# Side-chain swaps in a nanobody designed against ApaG

ApaG is a small bacterial protein, here from Pseudomonadota, and the sequence used may cover only one domain. The site combines several strands with neighbouring loops and the C-terminal tail, and presents both nonpolar and charged side chains.

Target sequence: MAQPRFDCSVRVQYLEDRSEPPDGPYAFSYTVTVRNTGDIAAQLVARHWIVTDAQGQVEEVRGLAVVGHQPLLAPGESFEYTSWTMIATPFGRMRGTFFCMTEDAHAFEAPVPEFALVSPGQLH

Starting nanobody (VHH, 116 residues): QLQLVESGGGLVQAGGSLRLSCTASGSTTAMGWFRQGPGKEREFVAVIIVADGGTYYVDSVKGRFTISRDNAKNTLYLQMNSLKSEDTAVYYCAALSKRNANRIYWGKGTRVTVSS

Computed backbone of the complex, before any changes:
Amino acid sequence: MAQPRFDCSVRVQYLEDRSEPPDGPYAFSYTVTVRNTGDIAAQLVARHWIVTDAQGQVEEVRGLAVVGHQPLLAPGESFEYTSWTMIATPFGRMRGTFFCMTEDAHAFEAPVPEFALVSPGQLH
Amino acid sequence: QLQLVESGGGLVQAGGSLRLSCTASGSTTAMGWFRQGPGKEREFVAVIIVADGGTYYVDSVKGRFTISRDNAKNTLYLQMNSLKSEDTAVYYCAALSKRNANRIYWGKGTRVTVSS
Repeated sequence: MAQPRFDCSVRVQYLEDRSEPPDGPYAFSYTVTVRNTGDIAAQLVARHWIVTDAQGQVEEVRGLAVVGHQPLLAPGESFEYTSWTMIATPFGRMRGTFFCMTEDAHAFEAPVPEFALVSPGQLH
Repeated sequence: QLQLVESGGGLVQAGGSLRLSCTASGSTTAMGWFRQGPGKEREFVAVIIVADGGTYYVDSVKGRFTISRDNAKNTLYLQMNSLKSEDTAVYYCAALSKRNANRIYWGKGTRVTVSS
């Protein structure tokens, strides 16, 4: 029996030129790497992001795939993309789910573990 | 407005442990630690979100450092284990106040030196 699995990892970068300290907003890029660690080819179909600032304000983003792509990944293949988000507080968090489909039409989910959005701020 | 007072820094041998504390003068929505080593830019170390207790760490300290908070005392802690010379830095407490969570408030820092 085939074992579908995508593993996701994220790198975050604070975007100083798109942020407006000291009162916000604070912008971040996130680079997601999705790797097929399963034994069957599968397609990245849709995404769901949950972005939460330090005051508990939640924004949800849903959409087809990522940046105009719905990549089909063979076992061992990976796909990487970068997008961005903005929050009102200098600290926040983000989590997500990718909705995926194997080449033989079985749906599965790939979670993106929660990660921090942290502005470096200014020291004085 | 919001004032942050760090303590617990000092000289410690490599492989040793140290616990930093930071007391906030008011209610916070998030608290964290940053550090600045000699000749380096300030870097994020760890943060805790007050509402749900979520904690996040820079990769270089995962498994060695633990951030925690005592809500009753409004005090943030950083337990630093298995210290390395690379951990030598001034450690700054950072917080977002409950009334104005849009900006970071900073402590004056506490110095940690890790010797071999």

Residues are numbered sequentially along each chain, not by an antibody scheme. All structures and changes in binding are computed, not measured. Each mutant carries one or more swaps in the binder and is compared with the template, the best design up to that point.

(1) The predicted affinity of Asn102His comes out about even with that of the starting design. Histidine keeps the hydrogen bonds to target Asp23 and Tyr26 and also reaches target Ala88. The added contact brings no evident benefit, and the template is unchanged.

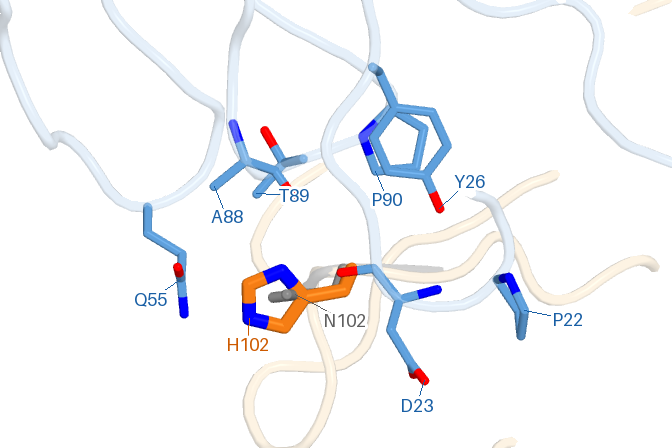
Asn102His near target Asp23, Tyr26 and Ala88, with the old side chain gray, the new one orange and target residues blue. Here and below, any dashes link polar atoms that lie close in one sampled model; the text follows the consensus of the predictions, so the two can differ.

(2) After Val47Phe, the binder is expected to gain affinity. Valine touches only target Phe91, whereas phenylalanine extends to target Ala116 and Val118, and binder Ile49 now meets target Ala54. Fuller coverage of this nonpolar patch probably explains the gain. The mutant becomes the template.

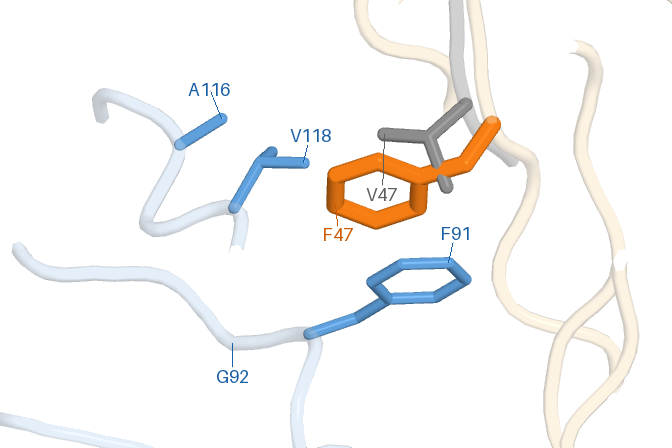
Val47Phe beside target Phe91, Ala116 and Val118.

(3) For Phe47Val/Ile49Phe/Asn102His, the prediction is, in a word, better. Position 47 gives up its added reach, but Phe49 spans target Ala54, Phe91, Gly92 and Arg93, where isoleucine meets only Ala54 and Arg93. His102 rests against target Ala88, while binder Arg42 and Trp106 lose hydrogen bonds to the target's tail. Since Asn102His alone is neutral, the new ring at 49 is a plausible contributor, although it is not tested separately. This mutant, equivalent to the start plus Ile49Phe/Asn102His, becomes the template.

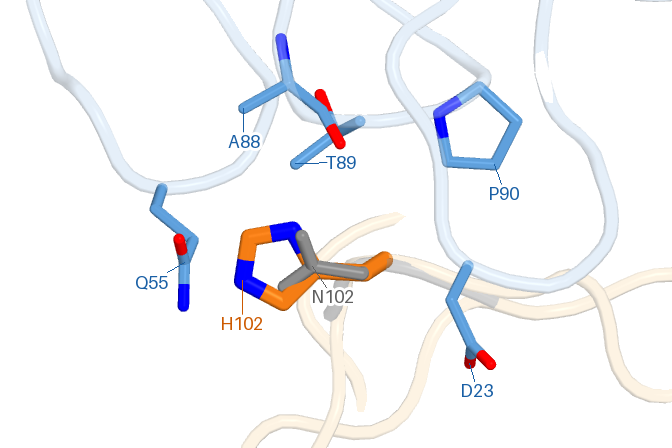
Asn102His, one swap of mutant 3, near target Asp23, Gln55 and Ala88.

(4) In the modelled complex, Phe49Glu binds far less favorably than the template. No reliable binding arrangement emerges, so the new contacts are unknown. Glutamate could in principle pair with target Arg93, but losing the ring and placing a charge beside target Ala54 and Phe91 probably costs much more.

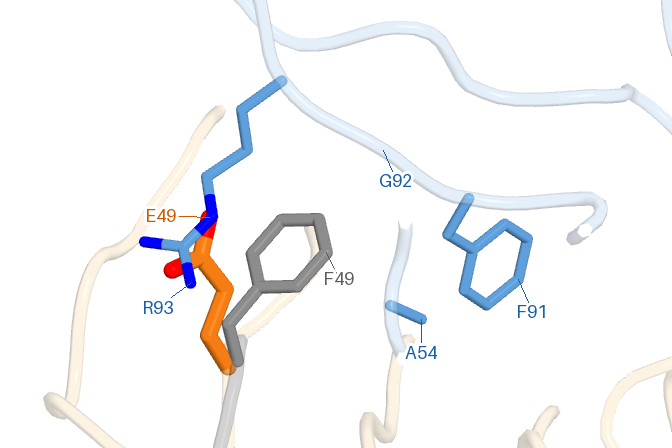
Phe49Glu laid onto the template's pose, with target Ala54, Phe91, Gly92 and Arg93.

(5) Set against the template, Phe49Asp/Tyr56His/Ala94Val comes out far behind in predicted affinity. In the template, binder Tyr56 lies along target Arg93 and Glu114 to Ala116, and binder Ala94 grazes target Phe91. The mutant cannot be placed with confidence. An acid at 49 echoes mutant 4, but the three effects cannot be separated.

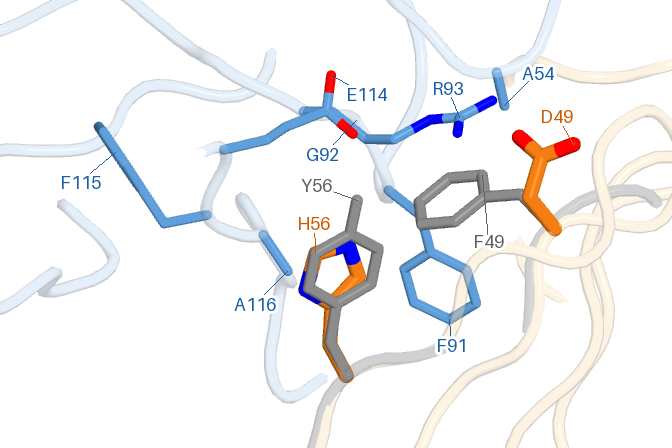
Tyr56His and Phe49Asp laid onto the template's pose, with target Phe91, Arg93 and Glu114.

(6) Ala101Asn/Arg103Tyr/Ile104Lys is expected to bring a large loss of affinity. In the template, Ala101 touches target Gln55, Arg103 forms a salt bridge with target Asp23, and Ile104 sits on target Pro90 and Phe91. The mutant's position on the target is uncertain. Removing the salt bridge and bringing lysine's charge to a nonpolar surface are both possible causes.

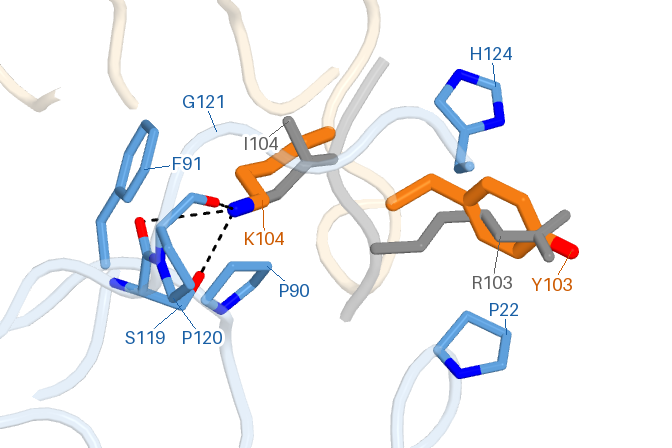
Ile104Lys and Arg103Tyr with target Pro22, Pro90, Phe91 and His124.

(7) The computed verdict on Ile104Leu is worse. Both isomers lie against target Pro90 and Phe91, so the contacts do not explain the loss. Isoleucine branches closer to the backbone and may fit this surface more closely.

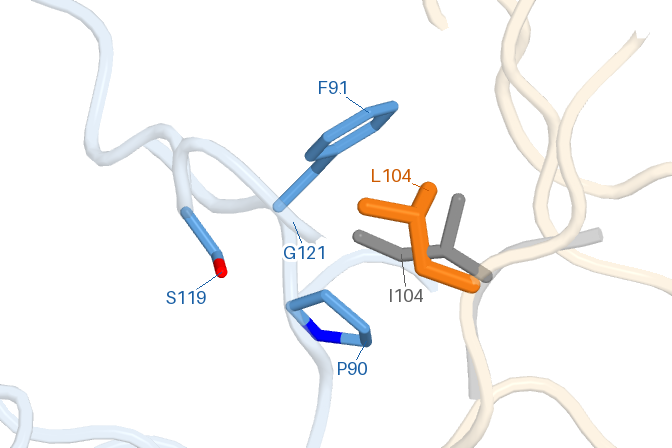
Ile104Leu beside target Pro90 and Phe91.

(8) Modelled with the target, Tyr56Arg/Ala94Leu binds far less favorably than the template. Arg56 gains a salt bridge with target Glu114 but loses tyrosine's contacts with target Arg93 and Phe115. Leu94 presses on target Phe91, which alanine only brushes, and binder Arg103 loses its salt bridge to target Asp23. Crowding at Phe91 or repulsion from Arg93 may outweigh the new charge pair.

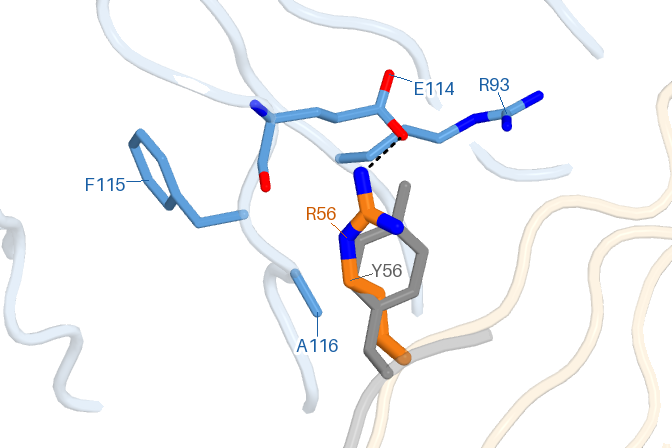
Tyr56Arg with target Arg93, Glu114, Phe115 and Ala116.

(9) The predicted affinity of Ala30Ser/Phe49Ile falls far behind the template's. Ile49 keeps target Phe91 and Gly92 but no longer reaches Ala54 or Arg93, while Ser30 brings a polar side chain against target Phe91, which alanine scarcely meets. The result fits a preference for a broad ring at 49, though the serine may share responsibility.

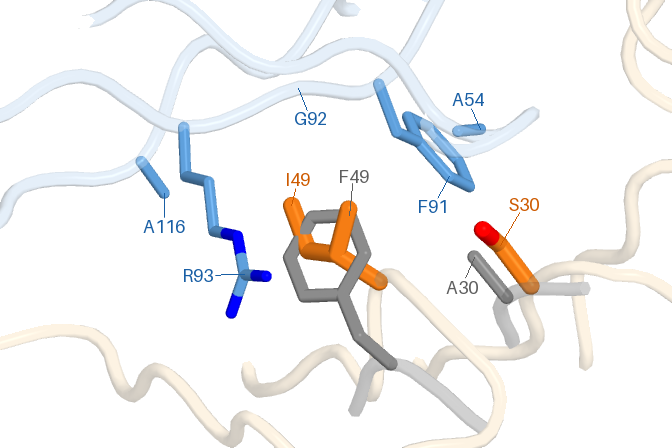
Phe49Ile and Ala30Ser near target Ala54, Phe91, Gly92 and Arg93.

(10) After Tyr56Glu/His102Arg, the binder is expected to roughly match the template in affinity. Glu56 still lies along target Glu114 to Ala116, but loses target Arg93 and sits near the like charge of Glu114. Arg102 loses target Ala88 while keeping the backbone hydrogen bond to target Tyr26. A regained hydrogen bond from binder Trp106 to target Gln122 may compensate, but the contacts do not fully explain the tie. The template stays.

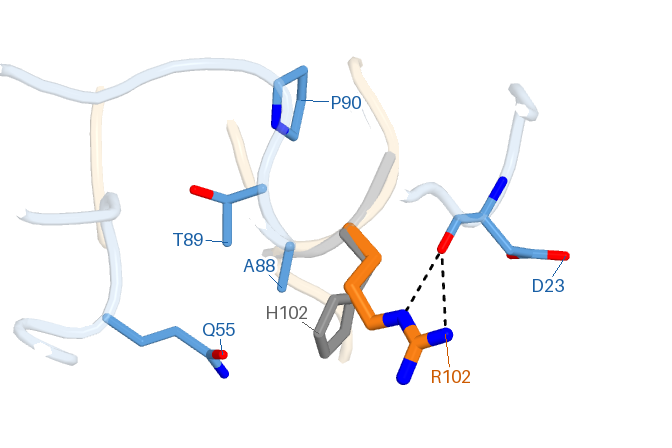
His102Arg near target Asp23, Gln55 and Ala88.

(11) In short, Val47Lys/Tyr56Ile/His102Phe is predicted to be far worse. No dependable model of the complex results. The swaps put a charge where valine meets target Phe91 and remove side-chain hydrogen bonding at 56 and 102, and any of these changes could contribute.

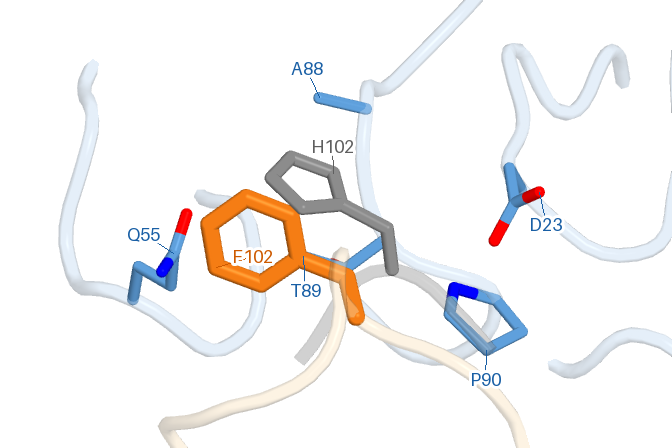
His102Phe laid onto the template's pose, with target Asp23, Gln55 and Ala88.

(12) In the computed complex, Ala101Gly/His102Thr/Ile104Leu binds less favorably than the template. Gly101 only skims target Gln55, on which alanine rests. Thr102 trades target Ala88 for a hydrogen bond to the backbone of target Pro22, and Leu104 keeps isoleucine's partners. Because Ile104Leu is unfavorable alone, it may account for the loss.

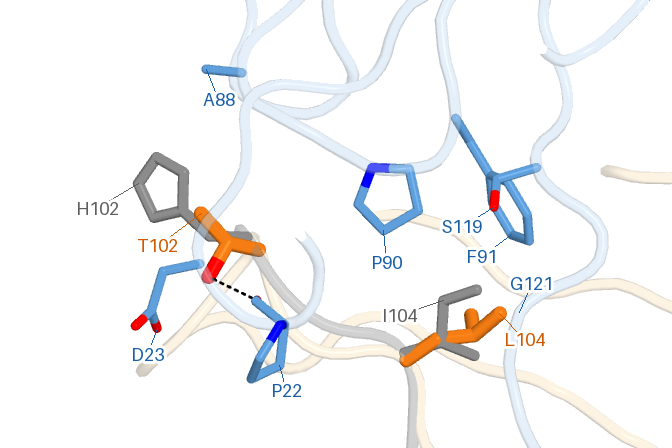
His102Thr and Ile104Leu with target Pro22, Asp23, Pro90 and Phe91.

(13) Thr29Ser/Arg103Leu trails the template in predicted affinity. Position 29 hardly reaches target Ala54 with either side chain. Leu103 meets target His124 in place of Pro22 and cannot form the salt bridge with target Asp23, against which binder His102 also stops packing. A looser hold on this target loop is a reasonable explanation.

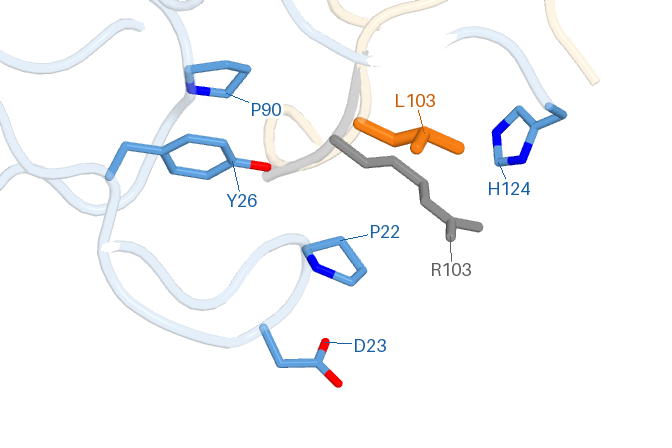
Arg103Leu near target Pro22, Asp23 and His124.

(14) With Tyr56His/His102Ser, the binder is expected to gain affinity over the template. His56 loses target Arg93 but still hydrogen-bonds to target Glu114 and lies along Phe115 and Ala116. Ser102 gives up target Ala88, retaining contact with target Asp23 and the backbone hydrogen bond to target Tyr26. The contacts alone do not explain the gain, and neither swap is isolated. Both are carried into the new template.

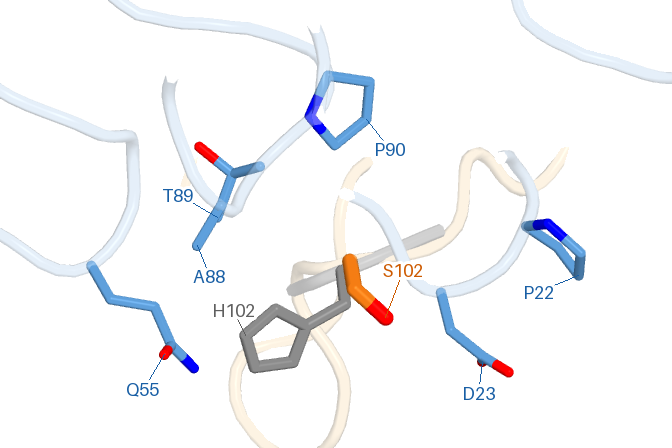
His102Ser near target Pro22, Asp23 and Ala88.

(15) The prediction for Arg103Tyr/Ile104Asn is, simply, worse. Tyr103 settles against target Pro22, which arginine only grazes in this template, and binder Trp106 gains contact with target Pro120. Asn104 still meets target Pro90 and Phe91, but its polar amide probably suits these rings less well than isoleucine does. An effect of the tyrosine cannot be excluded.

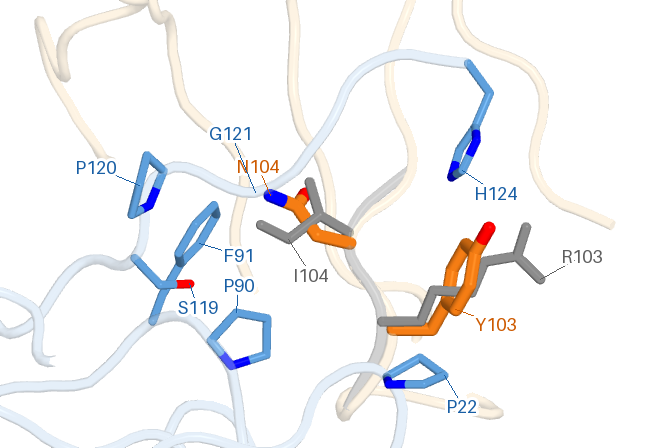
Ile104Asn and Arg103Tyr with target Pro22, Pro90, Phe91 and Pro120.

(16) As modelled, His56Tyr/Ala101Gly binds less favorably than the template. Tyr56 recovers contact with target Arg93 and keeps the hydrogen bond to target Glu114, while Gly101 largely loses target Gln55. Glycine's missing methyl group and added flexibility may be costly, or histidine may suit position 56 better.

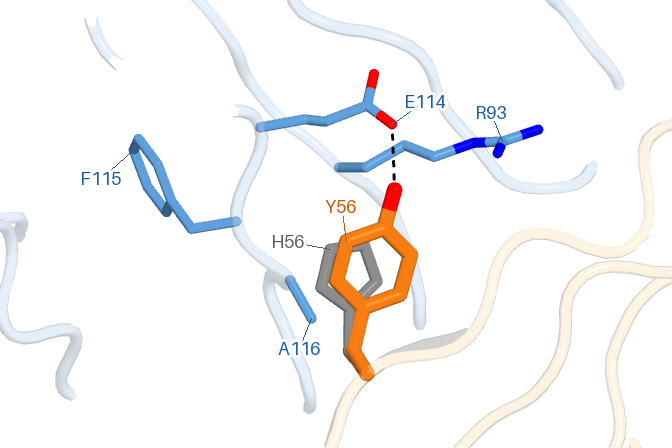
His56Tyr with target Arg93, Glu114, Phe115 and Ala116.

The best design is mutant 14, which differs from the start by Ile49Phe/Tyr56His/Asn102Ser. It is predicted to bind far better than the starting nanobody, and its interface is modelled with confidence.

Final sequence: QLQLVESGGGLVQAGGSLRLSCTASGSTTAMGWFRQGPGKEREFVAVIFVADGGTHYVDSVKGRFTISRDNAKNTLYLQMNSLKSEDTAVYYCAALSKRNASRIYWGKGTRVTVSS

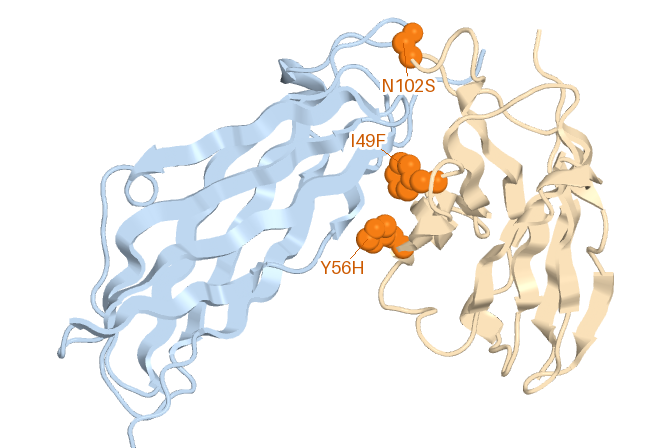
The final complex, with the target pale blue, the binder pale orange and side chains that differ from the start as orange spheres.

The predictions favor a binder that surrounds target Phe91 and nearby Pro90 and Val118 with nonpolar side chains, here binder Phe34, Phe44, Val47, Phe49, Leu96 and Ile104. An aromatic ring at 49, reaching from target Ala54 to Arg93, is preferred. Phenylalanine also helps at 47 when 49 is isoleucine, but the two rings are not tested together. Shape appears to matter at 104, where even leucine falls short of isoleucine.

Around this core, the favored design pairs binder Asp52 with target Arg93, binder His56 with target Glu114, and binder Ala101 with target Gln55, and it retains binder Arg103. Position 102 accepts several polar side chains, perhaps because its hydrogen bond to target Tyr26 uses the backbone. Serine there, together with His56, fares best.

The predictions disfavor an acid at 49. On the weaker evidence of combined swaps, they also argue against lysine at 47, polar or charged residues at 104, added bulk at 94 and glycine at 101.